The target is a PqqD family peptide modification chaperone from an Actinomycetes bacterium.

Its sequence: MNTWKADDIPAASRQAAVAGEYGRYALLNLGDLAAPPLILRDTAGQLWELIDGRRTVSELVGVVADLFGVEAEDVEGRVVEFLGELEALGLVSAA

The starting nanobody, numbered sequentially along the chain: QVQLVESGGGLVQPGRSLRLSCAASGYTLSLSDVAWYRQAPGKQRELVASINFIDITDYADSVKGRFTISRDNGKNTVYLQMNSLKPEDTAVYYCNVRSPDYWGQGTQVTVSS

In silico complex, binder last:
Amino acid sequence: MNTWKADDIPAASRQAAVAGEYGRYALLNLGDLAAPPLILRDTAGQLWELIDGRRTVSELVGVVADLFGVEAEDVEGRVVEFLGELEALGLVSAA
Amino acid sequence: QVQLVESGGGLVQPGRSLRLSCAASGYTLSLSDVAWYRQAPGKQRELVASINFIDITDYADSVKGRFTISRDNGKNTVYLQMNSLKPEDTAVYYCNVRSPDYWGQGTQVTVSS
């Protein structure tokens, strides 16, 4: 597995089923139906909304930093870690 | 089946430190916005510190500079490091997950000479 790079564009995986709205989402990897759905709420749900297949990692980090009034370097590590977690679950891939 | 269990409370002298732990079972804290609240007898429950999913923290003015909230995702645990404790920090401390609204049973912190 490769580390997510600034110019990568994360998007929902083709096999991800998504239900929900407005900061609350249930995500299911249709290729692994034994796994329970991943539930994203609050800040994690907001971040999921920004993973739209149109933003680079760099742009995503910038939007998150702006939303919380902090510098990109303060949140970049956690954003990249989250993308890695979702990729490991088969829920996100590079577009 | 979600359980939040606080621990690490106790009786300490002013100026000393304590580290509170909030361990979760049946729920993943690494994907959650988590907070510590406290309630002294006869007082309203008040927010002490919070940490959101992306590790942005916030603190009540009364504890800023003395308390630190942190997360260990490998242990599914959130901590509150409390330094330079004062008698006014005496309270039951509760761990909270905002959505859904889960609370622990609380752990007593008593700061007394």
């Amino acid at each position: 597995m490769n580390t997510w790079k600034a110019d990568d564009i994360p998007a929902a995986s083709r096999q991800a089923a998504v239900a929900g709205e407005y900061g609350r989402y249930a995500l299911l990897n249709l290729g692994d139906l034994a796994a329970p759905p991943l539930i994203l709420r609050d800040t994690a749900g907001q971040l999921w909304e920004l993973i739209d297949g149109r933003r680079t990692v760099s742009e995503l980090v910038g939007v998150v930093a702006d939303l919380f009034g902090v510098e990109a370097e303060d949140v970049e590590g956690r954003v990249v870690e989250f993308l890695g977690e979702l990729e490991a679950l088969g829920l996100v891939s590079a577009a | 089946q979600v359980q939040l269990v606080e621990s690490g409370g106790g009786l300490v002298q002013p100026g000393r430190s304590l580290r509170l732990s909030c361990a979760a079972s049946g729920y993943t804290l690494s994907l959650s916005d988590v907070a510590w609240y406290r309630q002294a007898p006869g007082k309203q429950r008040e927010l002490v510190a919070s940490i959101n999913f992306i590790d942005i923290t916030d603190y009540a003015d009364s504890v800023k500079g003395r308390f630190t909230i942190s997360r260990d995702n490998g242990k599914n645990t959130v901590y509150l490091q409390m330094n330079s404790l004062k008698p006014e920090d005496t309270a039951v401390y509760y761990c909270n997950v905002r959505s859904p609204d889960y609370w622990g049973q609380g752990t007593q912190v008593t700061v007394s000479s």

All structures here were computed, and every verdict on binding comes from a prediction rather than a measurement.

The first candidate was Ile56Leu, and its predicted affinity fell below that of the template, meaning the best design so far. In the binder's CDR2 loop, Ile56 had rested against the target's Phe68, Val70 and Val75. Leucine is just as hydrophobic but branches farther from the backbone, so shape may have mattered here. The candidate gave no reliable pose in which to check.

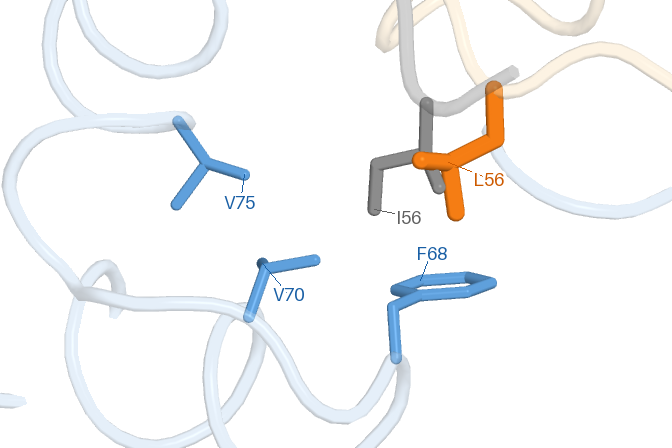
Ile56Leu beside the target's Phe68, Val70 and Val75, with the old side chain in gray, the new one in orange and target residues in blue. Here and below, any dashes link polar atoms that lie close in one sampled model; the text follows the consensus of the predictions, so the two can differ.

As a result of Ser99Arg, in CDR3, predicted affinity decreased. The serine had lain against the target's Arg41 and used its backbone to hydrogen bond with Asp42. The new pose was uncertain, but a long, positive side chain could plausibly have crowded or repelled Arg41.

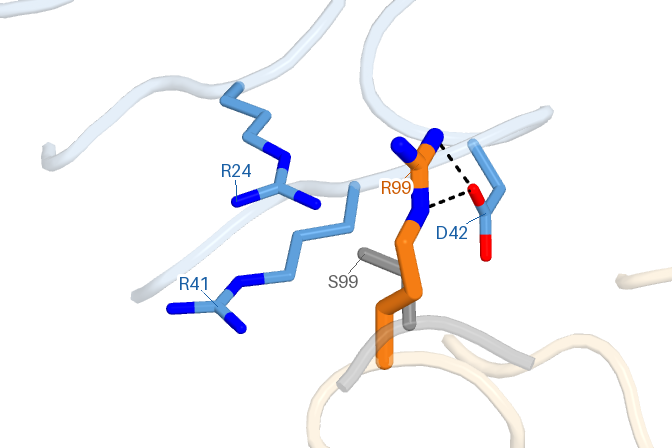
Ser99Arg with the target's Arg24, Arg41 and Asp42.

Introducing Ile54Pro + Asp55Arg was predicted to lower binding sharply. The binder's Ile54 had nestled among the target's Phe68, Val75 and Arg78, while Asp55 only grazed Arg78. Proline restricts the backbone, and the charge reversal could have set two arginines side by side. With two mutations and no dependable pose, the blame could not be divided.

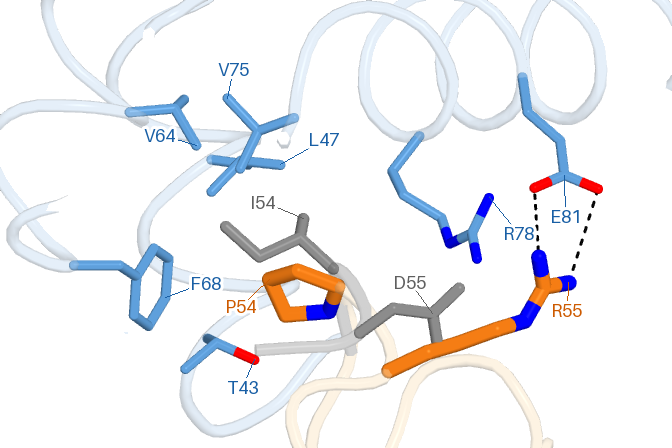
Ile54Pro + Asp55Arg near the target's Phe68, Val75, Arg78 and Glu81.

With Ile54Thr in place, the target was engaged less well than by the template, according to the prediction. Threonine keeps isoleucine's branching but is smaller and carries a hydroxyl. Although the model settled on no clear pose, this suggested that the site by the target's Phe68 and Val75 preferred a larger, nonpolar side chain.

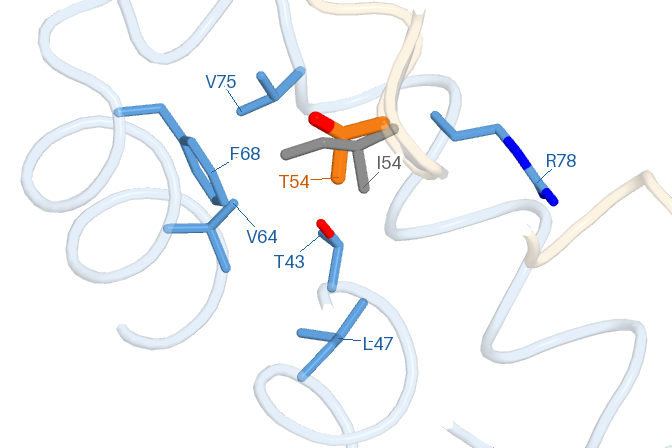
Ile54Thr laid onto the template's pose, among the target's Leu47, Val64, Phe68 and Val75.

Under Asp33Ala + Ile54Phe, the modelled interface became neither stronger nor weaker. In CDR1, alanine gave up Asp33's hydrogen bonds to the target's Thr43, but also removed a negative charge near the target's Asp42. The binder's Phe54 kept the isoleucine's partners and added Thr43 and Val64, while its Ile56 lost touch with Phe68. Gains and losses may have cancelled, and the starting design remained the template.

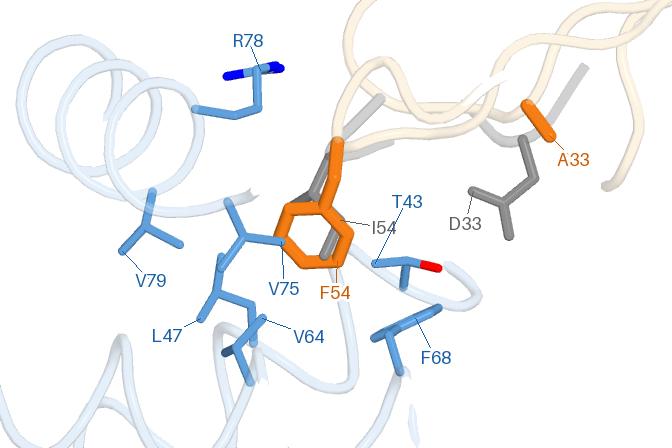
Asp33Ala + Ile54Phe, with the target's Thr43, Val64, Phe68, Val75 and Arg78.

Due to Asn52Arg + Ile54Leu, the predicted interaction was reinforced, and this candidate became the template. Asn52 had simply leaned on the target's Thr43, whereas the longer arginine hydrogen bonded to it and reached Phe68. Leu54 traded Phe68 for Thr43 while keeping Val75 and Arg78.

Nearby, the binder's Asp55 formed a salt bridge with the target's Arg78, though its Ser30 lost a backbone hydrogen bond to that residue and its Phe53 drew away from Leu47 and Arg78. The new polar contacts may have outweighed these losses, but neither mutation could be credited alone.

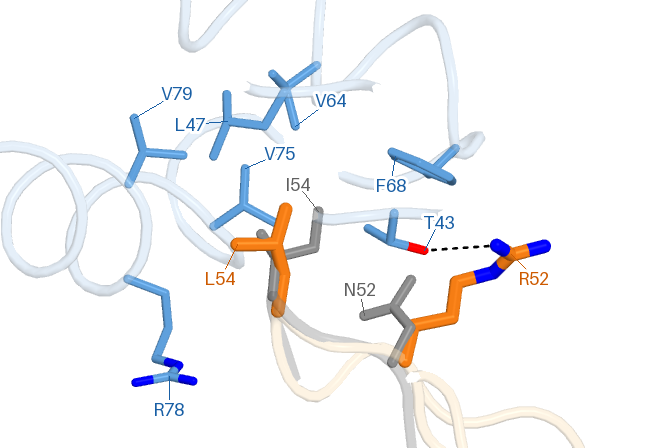
Asn52Arg + Ile54Leu near the target's Thr43, Phe68, Val75 and Arg78.

For Arg52Phe + Ser99Asn + Pro100Leu, predicted affinity was greatly diminished. Phenylalanine could not replace arginine's hydrogen bond to the target's Thr43, and it lost Phe68 too. In CDR3, Asn99 still hydrogen bonded to the target's Asp42, but the packing that Ser99 and Pro100 had supplied against Arg41 all but vanished. Two parts of the interface had loosened at once, which probably explained the size of the drop.

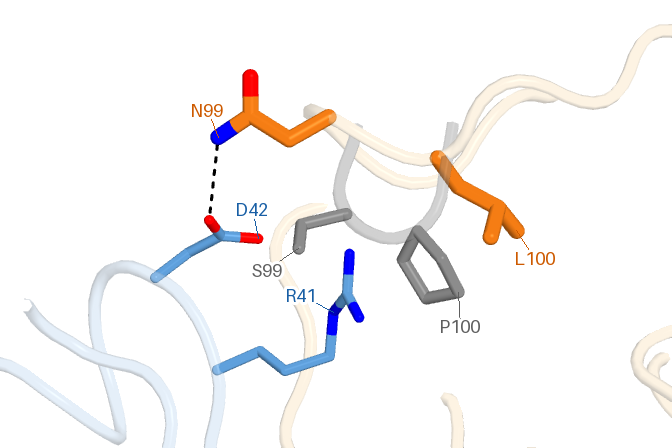
Ser99Asn and Pro100Leu beside the target's Arg41 and Asp42.

As a result of Arg52Gln + Phe53Tyr + Arg98Asn, computed affinity decreased. Gln52 only brushed the target's Thr43 and Phe68, and Asn98 gave up the salt bridge that the binder's Arg98 made with Asp42 in the template. Tyr53 lost the target's Ala44 but gained Leu47 and hydrogen bonds to the backbone of Arg78 and Phe82. Those additions apparently did not make up for the losses, though the tyrosine's own effect was not isolated.

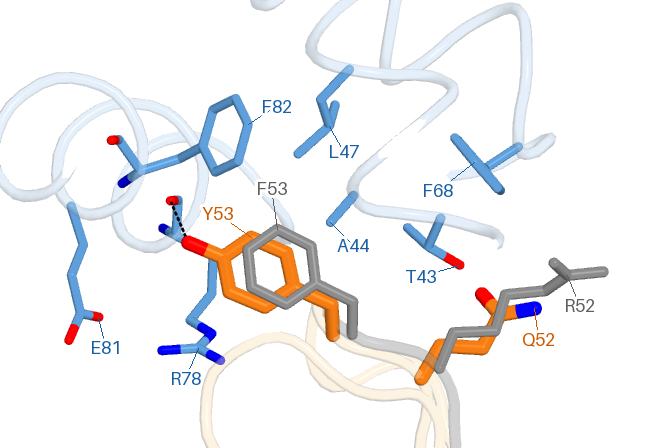
Arg52Gln and Phe53Tyr with the target's Thr43, Phe68, Arg78 and Phe82.

Introducing Arg52Gly + Leu54Val was expected to lower binding a great deal. Glycine removed the side chain that had spanned the target's Thr43 and Phe68, and valine shortened the one touching Thr43, Val75 and Arg78. No trustworthy pose emerged, perhaps because CDR2 had too little bulk left to seat itself.

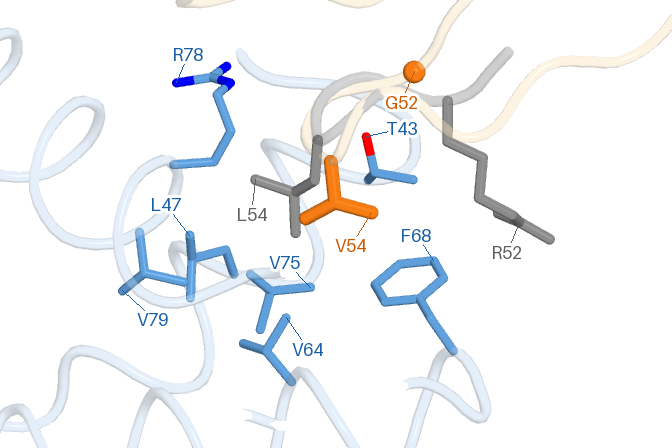
Arg52Gly + Leu54Val near the target's Thr43, Phe68, Val75 and Arg78.

With Ser30His + Leu54Thr in place, the target was predicted to be engaged far worse. The binder's Ser30 had been only at the edge of the target's Arg78, and the uncertain pose left the histidine's role unknown. Threonine at 54 had already been unfavorable by itself, so a small polar group facing the target's Val75 was a likely contributor.

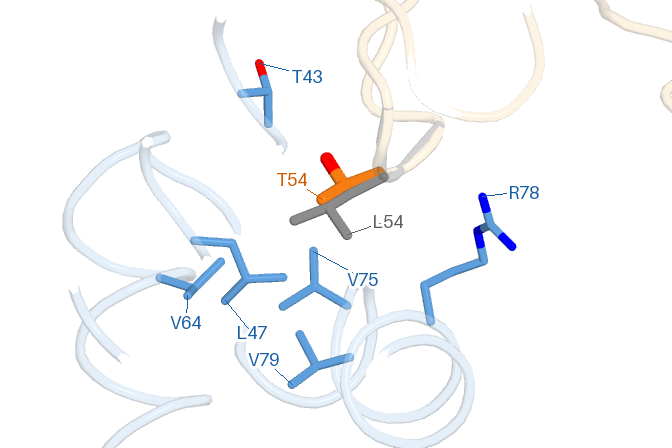
Leu54Thr laid onto the template's pose, by the target's Thr43, Val75 and Arg78.

Under Phe53Met, the modelled interface became stronger, and the mutation was carried into the template. Methionine kept the ring's contacts with the target's Thr43, Ala44 and Phe82, along with the backbone hydrogen bond to Arg78, and also reached Leu47. The binder's Ser30 now hydrogen bonded to Arg78 and Glu85, and its Leu54 met Val64 while leaving Arg78.

The binder did lose the Asp55 salt bridge and Ser99's backbone hydrogen bond. Even so, a flexible, nonpolar side chain seemed to settle among the target's helices better than a rigid ring.

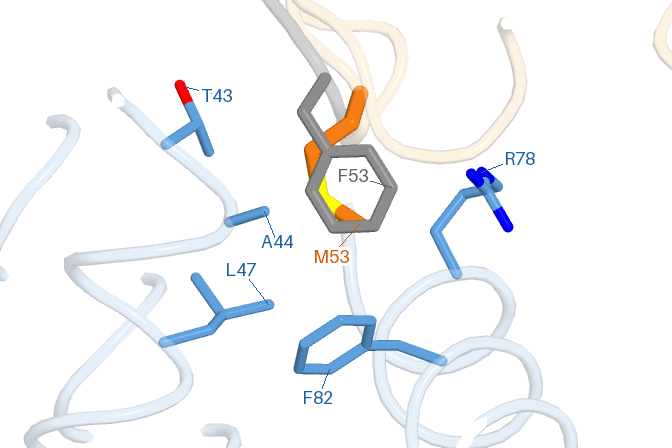
Phe53Met among the target's Thr43, Ala44, Leu47, Arg78 and Phe82.

Due to Tyr27Val + Leu54Pro, the predicted interaction was severely undermined. The binder's Tyr27 had made no consistent contact, and valine merely skimmed the target's Arg41. Leu54 had by now been surrounded by the target's Thr43, Leu47, Val64, Phe68 and Val75, and proline lost the first two while picking up Arg78. Hydrogen bonds from the binder's Ser30, Arg52 and Met53 also disappeared, hinting that proline had distorted the loop and disturbed its neighbors.

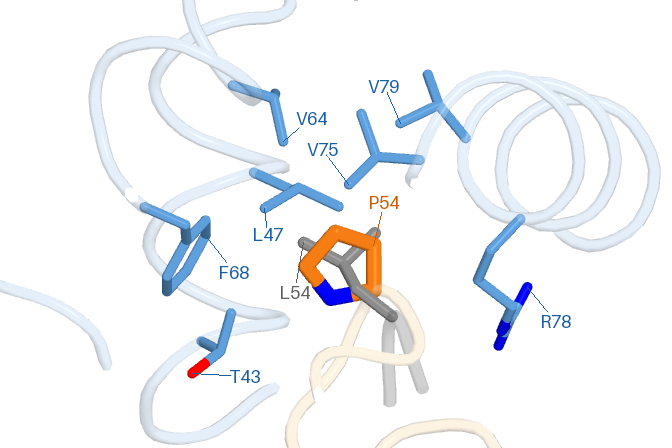
Leu54Pro with the target's Thr43, Leu47, Val64, Phe68 and Val75.

For Ser99Trp, predicted affinity was diminished. Tryptophan kept the serine's contact with the target's Arg41 and added both packing and a hydrogen bond with Asp42, while the binder's Asp55 regained its salt bridge. These contacts did not explain the decline. Still, as with arginine earlier, a large residue at 99 had fared worse than serine.

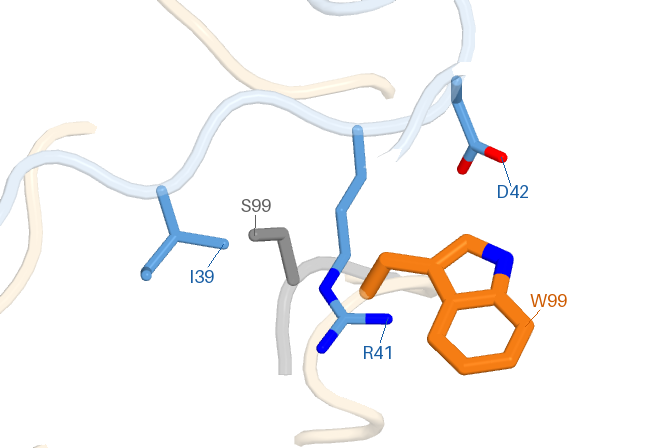
Ser99Trp beside the target's Ile39, Arg41 and Asp42.

As a result of Leu31Phe + Met53Glu, computed affinity decreased steeply. The binder's Phe31 extended leucine's contacts with the target's Leu38 and Phe82 to Leu40, Glu85 and Leu86. Glu53 formed a salt bridge with the target's Arg78, but lost Leu47 and placed a negative charge in a largely nonpolar site, close to Glu85.

The binder also lost hydrogen bonds from Ser30 and Asp33, and the Arg98 salt bridge. The awkwardly placed charge was a plausible cause, although the larger ring at 31 might have contributed.

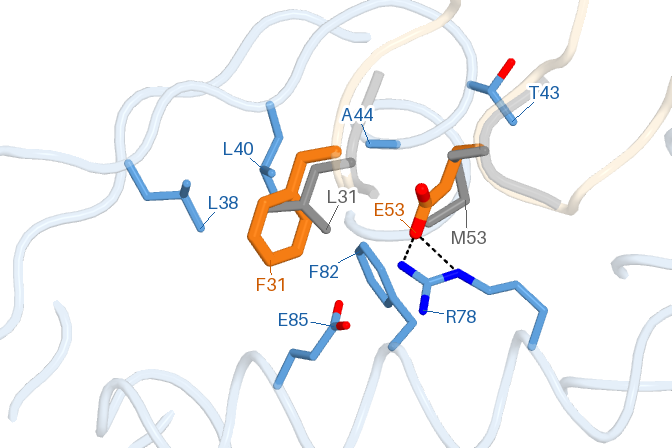
Leu31Phe + Met53Glu with the target's Leu38, Arg78, Phe82 and Glu85.

Introducing Leu31Arg + Asp55Leu was predicted to lower binding substantially. Arg31 made a salt bridge with the target's Glu85 but abandoned Leu38 and Phe82, and Leu55 lost the aspartate's contact with Arg78. The binder's Ser30, Leu54 and Arg98 each lost a contact too. A charge now sat where hydrophobic packing had been, and a hydrophobic residue where an acid had faced arginine, so both mutations may have hurt.

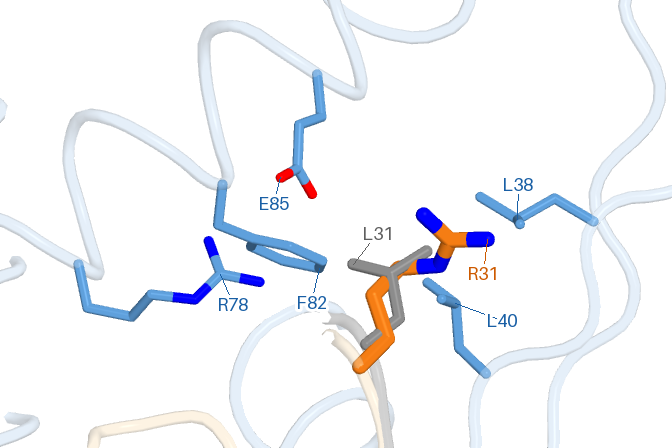
Leu31Arg near the target's Leu38, Phe82 and Glu85.

With Arg52Lys + Met53Leu + Arg98Leu in place, the target was predicted to be engaged better, and all three entered the template. Lys52 kept the target's Phe68 but let go of Thr43. Leu53 retained Thr43, Ala44, Phe82 and the backbone hydrogen bond to Arg78, though not Leu47. Leu98 exchanged the salt bridge with Asp42 for packing against Arg41, which the binder's Ser99 gave up.

Elsewhere, the binder's Leu31 reached the target's Glu85 and its Asp55 bridged to Arg78 again, while its Ile56 left Val75. The contacts offered no simple explanation, but showed that the two arginines' polar bonds were dispensable in this combination.

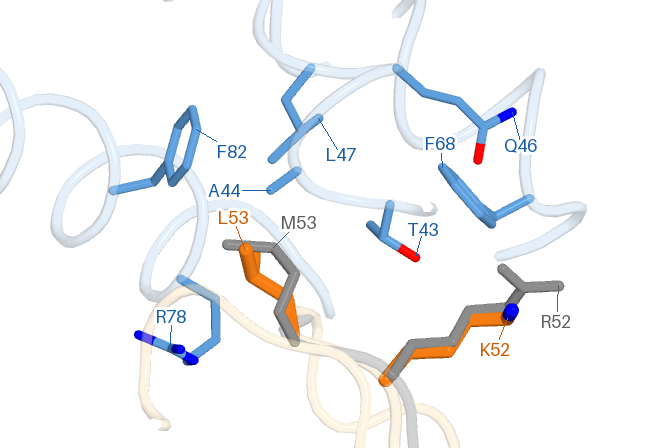
Arg52Lys and Met53Leu near the target's Thr43, Ala44, Phe68 and Phe82.

Under Leu53Met, the modelled interface became weaker. Methionine kept leucine's contacts and regained the target's Leu47, and the binder's Ser99 returned to Arg41, but its Tyr27 lost a hydrogen bond to the backbone of the target's Ile39. This reversal isolated position 53: alongside Lys52 and Leu98, leucine was preferred. Its more compact, less flexible shape may have counted for more than extra reach.

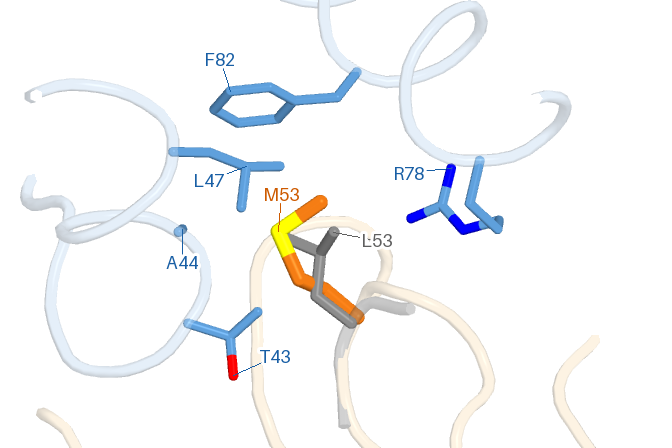
Leu53Met among the target's Thr43, Ala44, Leu47, Arg78 and Phe82.

The best design overall therefore carried Asn52Lys + Phe53Leu + Ile54Leu + Arg98Leu. It was predicted to bind far better than the starting nanobody, with moderate confidence in the modelled interface.

Its sequence: QVQLVESGGGLVQPGRSLRLSCAASGYTLSLSDVAWYRQAPGKQRELVASIKLLDITDYADSVKGRFTISRDNGKNTVYLQMNSLKPEDTAVYYCNVLSPDYWGQGTQVTVSS

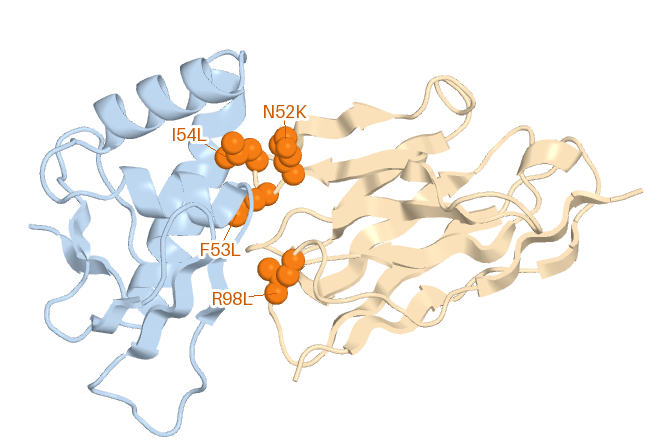
The final complex, with the target in pale blue, the binder in pale orange and side chains that differ from the start as orange spheres.

For this target, the predictions favor a hydrophobic CDR2: leucine at binder position 53 against the target's Thr43, Ala44 and Phe82, leucine at 54 against Val64, Phe68 and Val75, and isoleucine at 56 against Phe68 and Val70. They also favor keeping Leu31 on the target's Leu38 and Phe82, and a long lysine or arginine at 52 that reaches Phe68. Around that core, the best design paired its Asp55 with the target's Arg78, its Ser30 with Arg78 and Glu85, its Asp33 with Thr43, and its Leu98, Ser99 and Asp101 with Arg41.

The predictions disfavor threonine at 54, leucine at 56 and bulky residues at 99. On the weaker evidence of combined mutations, they also argue against proline or valine at 54, charges at 31 or 53, and replacing Asp55. Throughout, well-fitted nonpolar side chains appeared to matter more than an added salt bridge or hydrogen bond.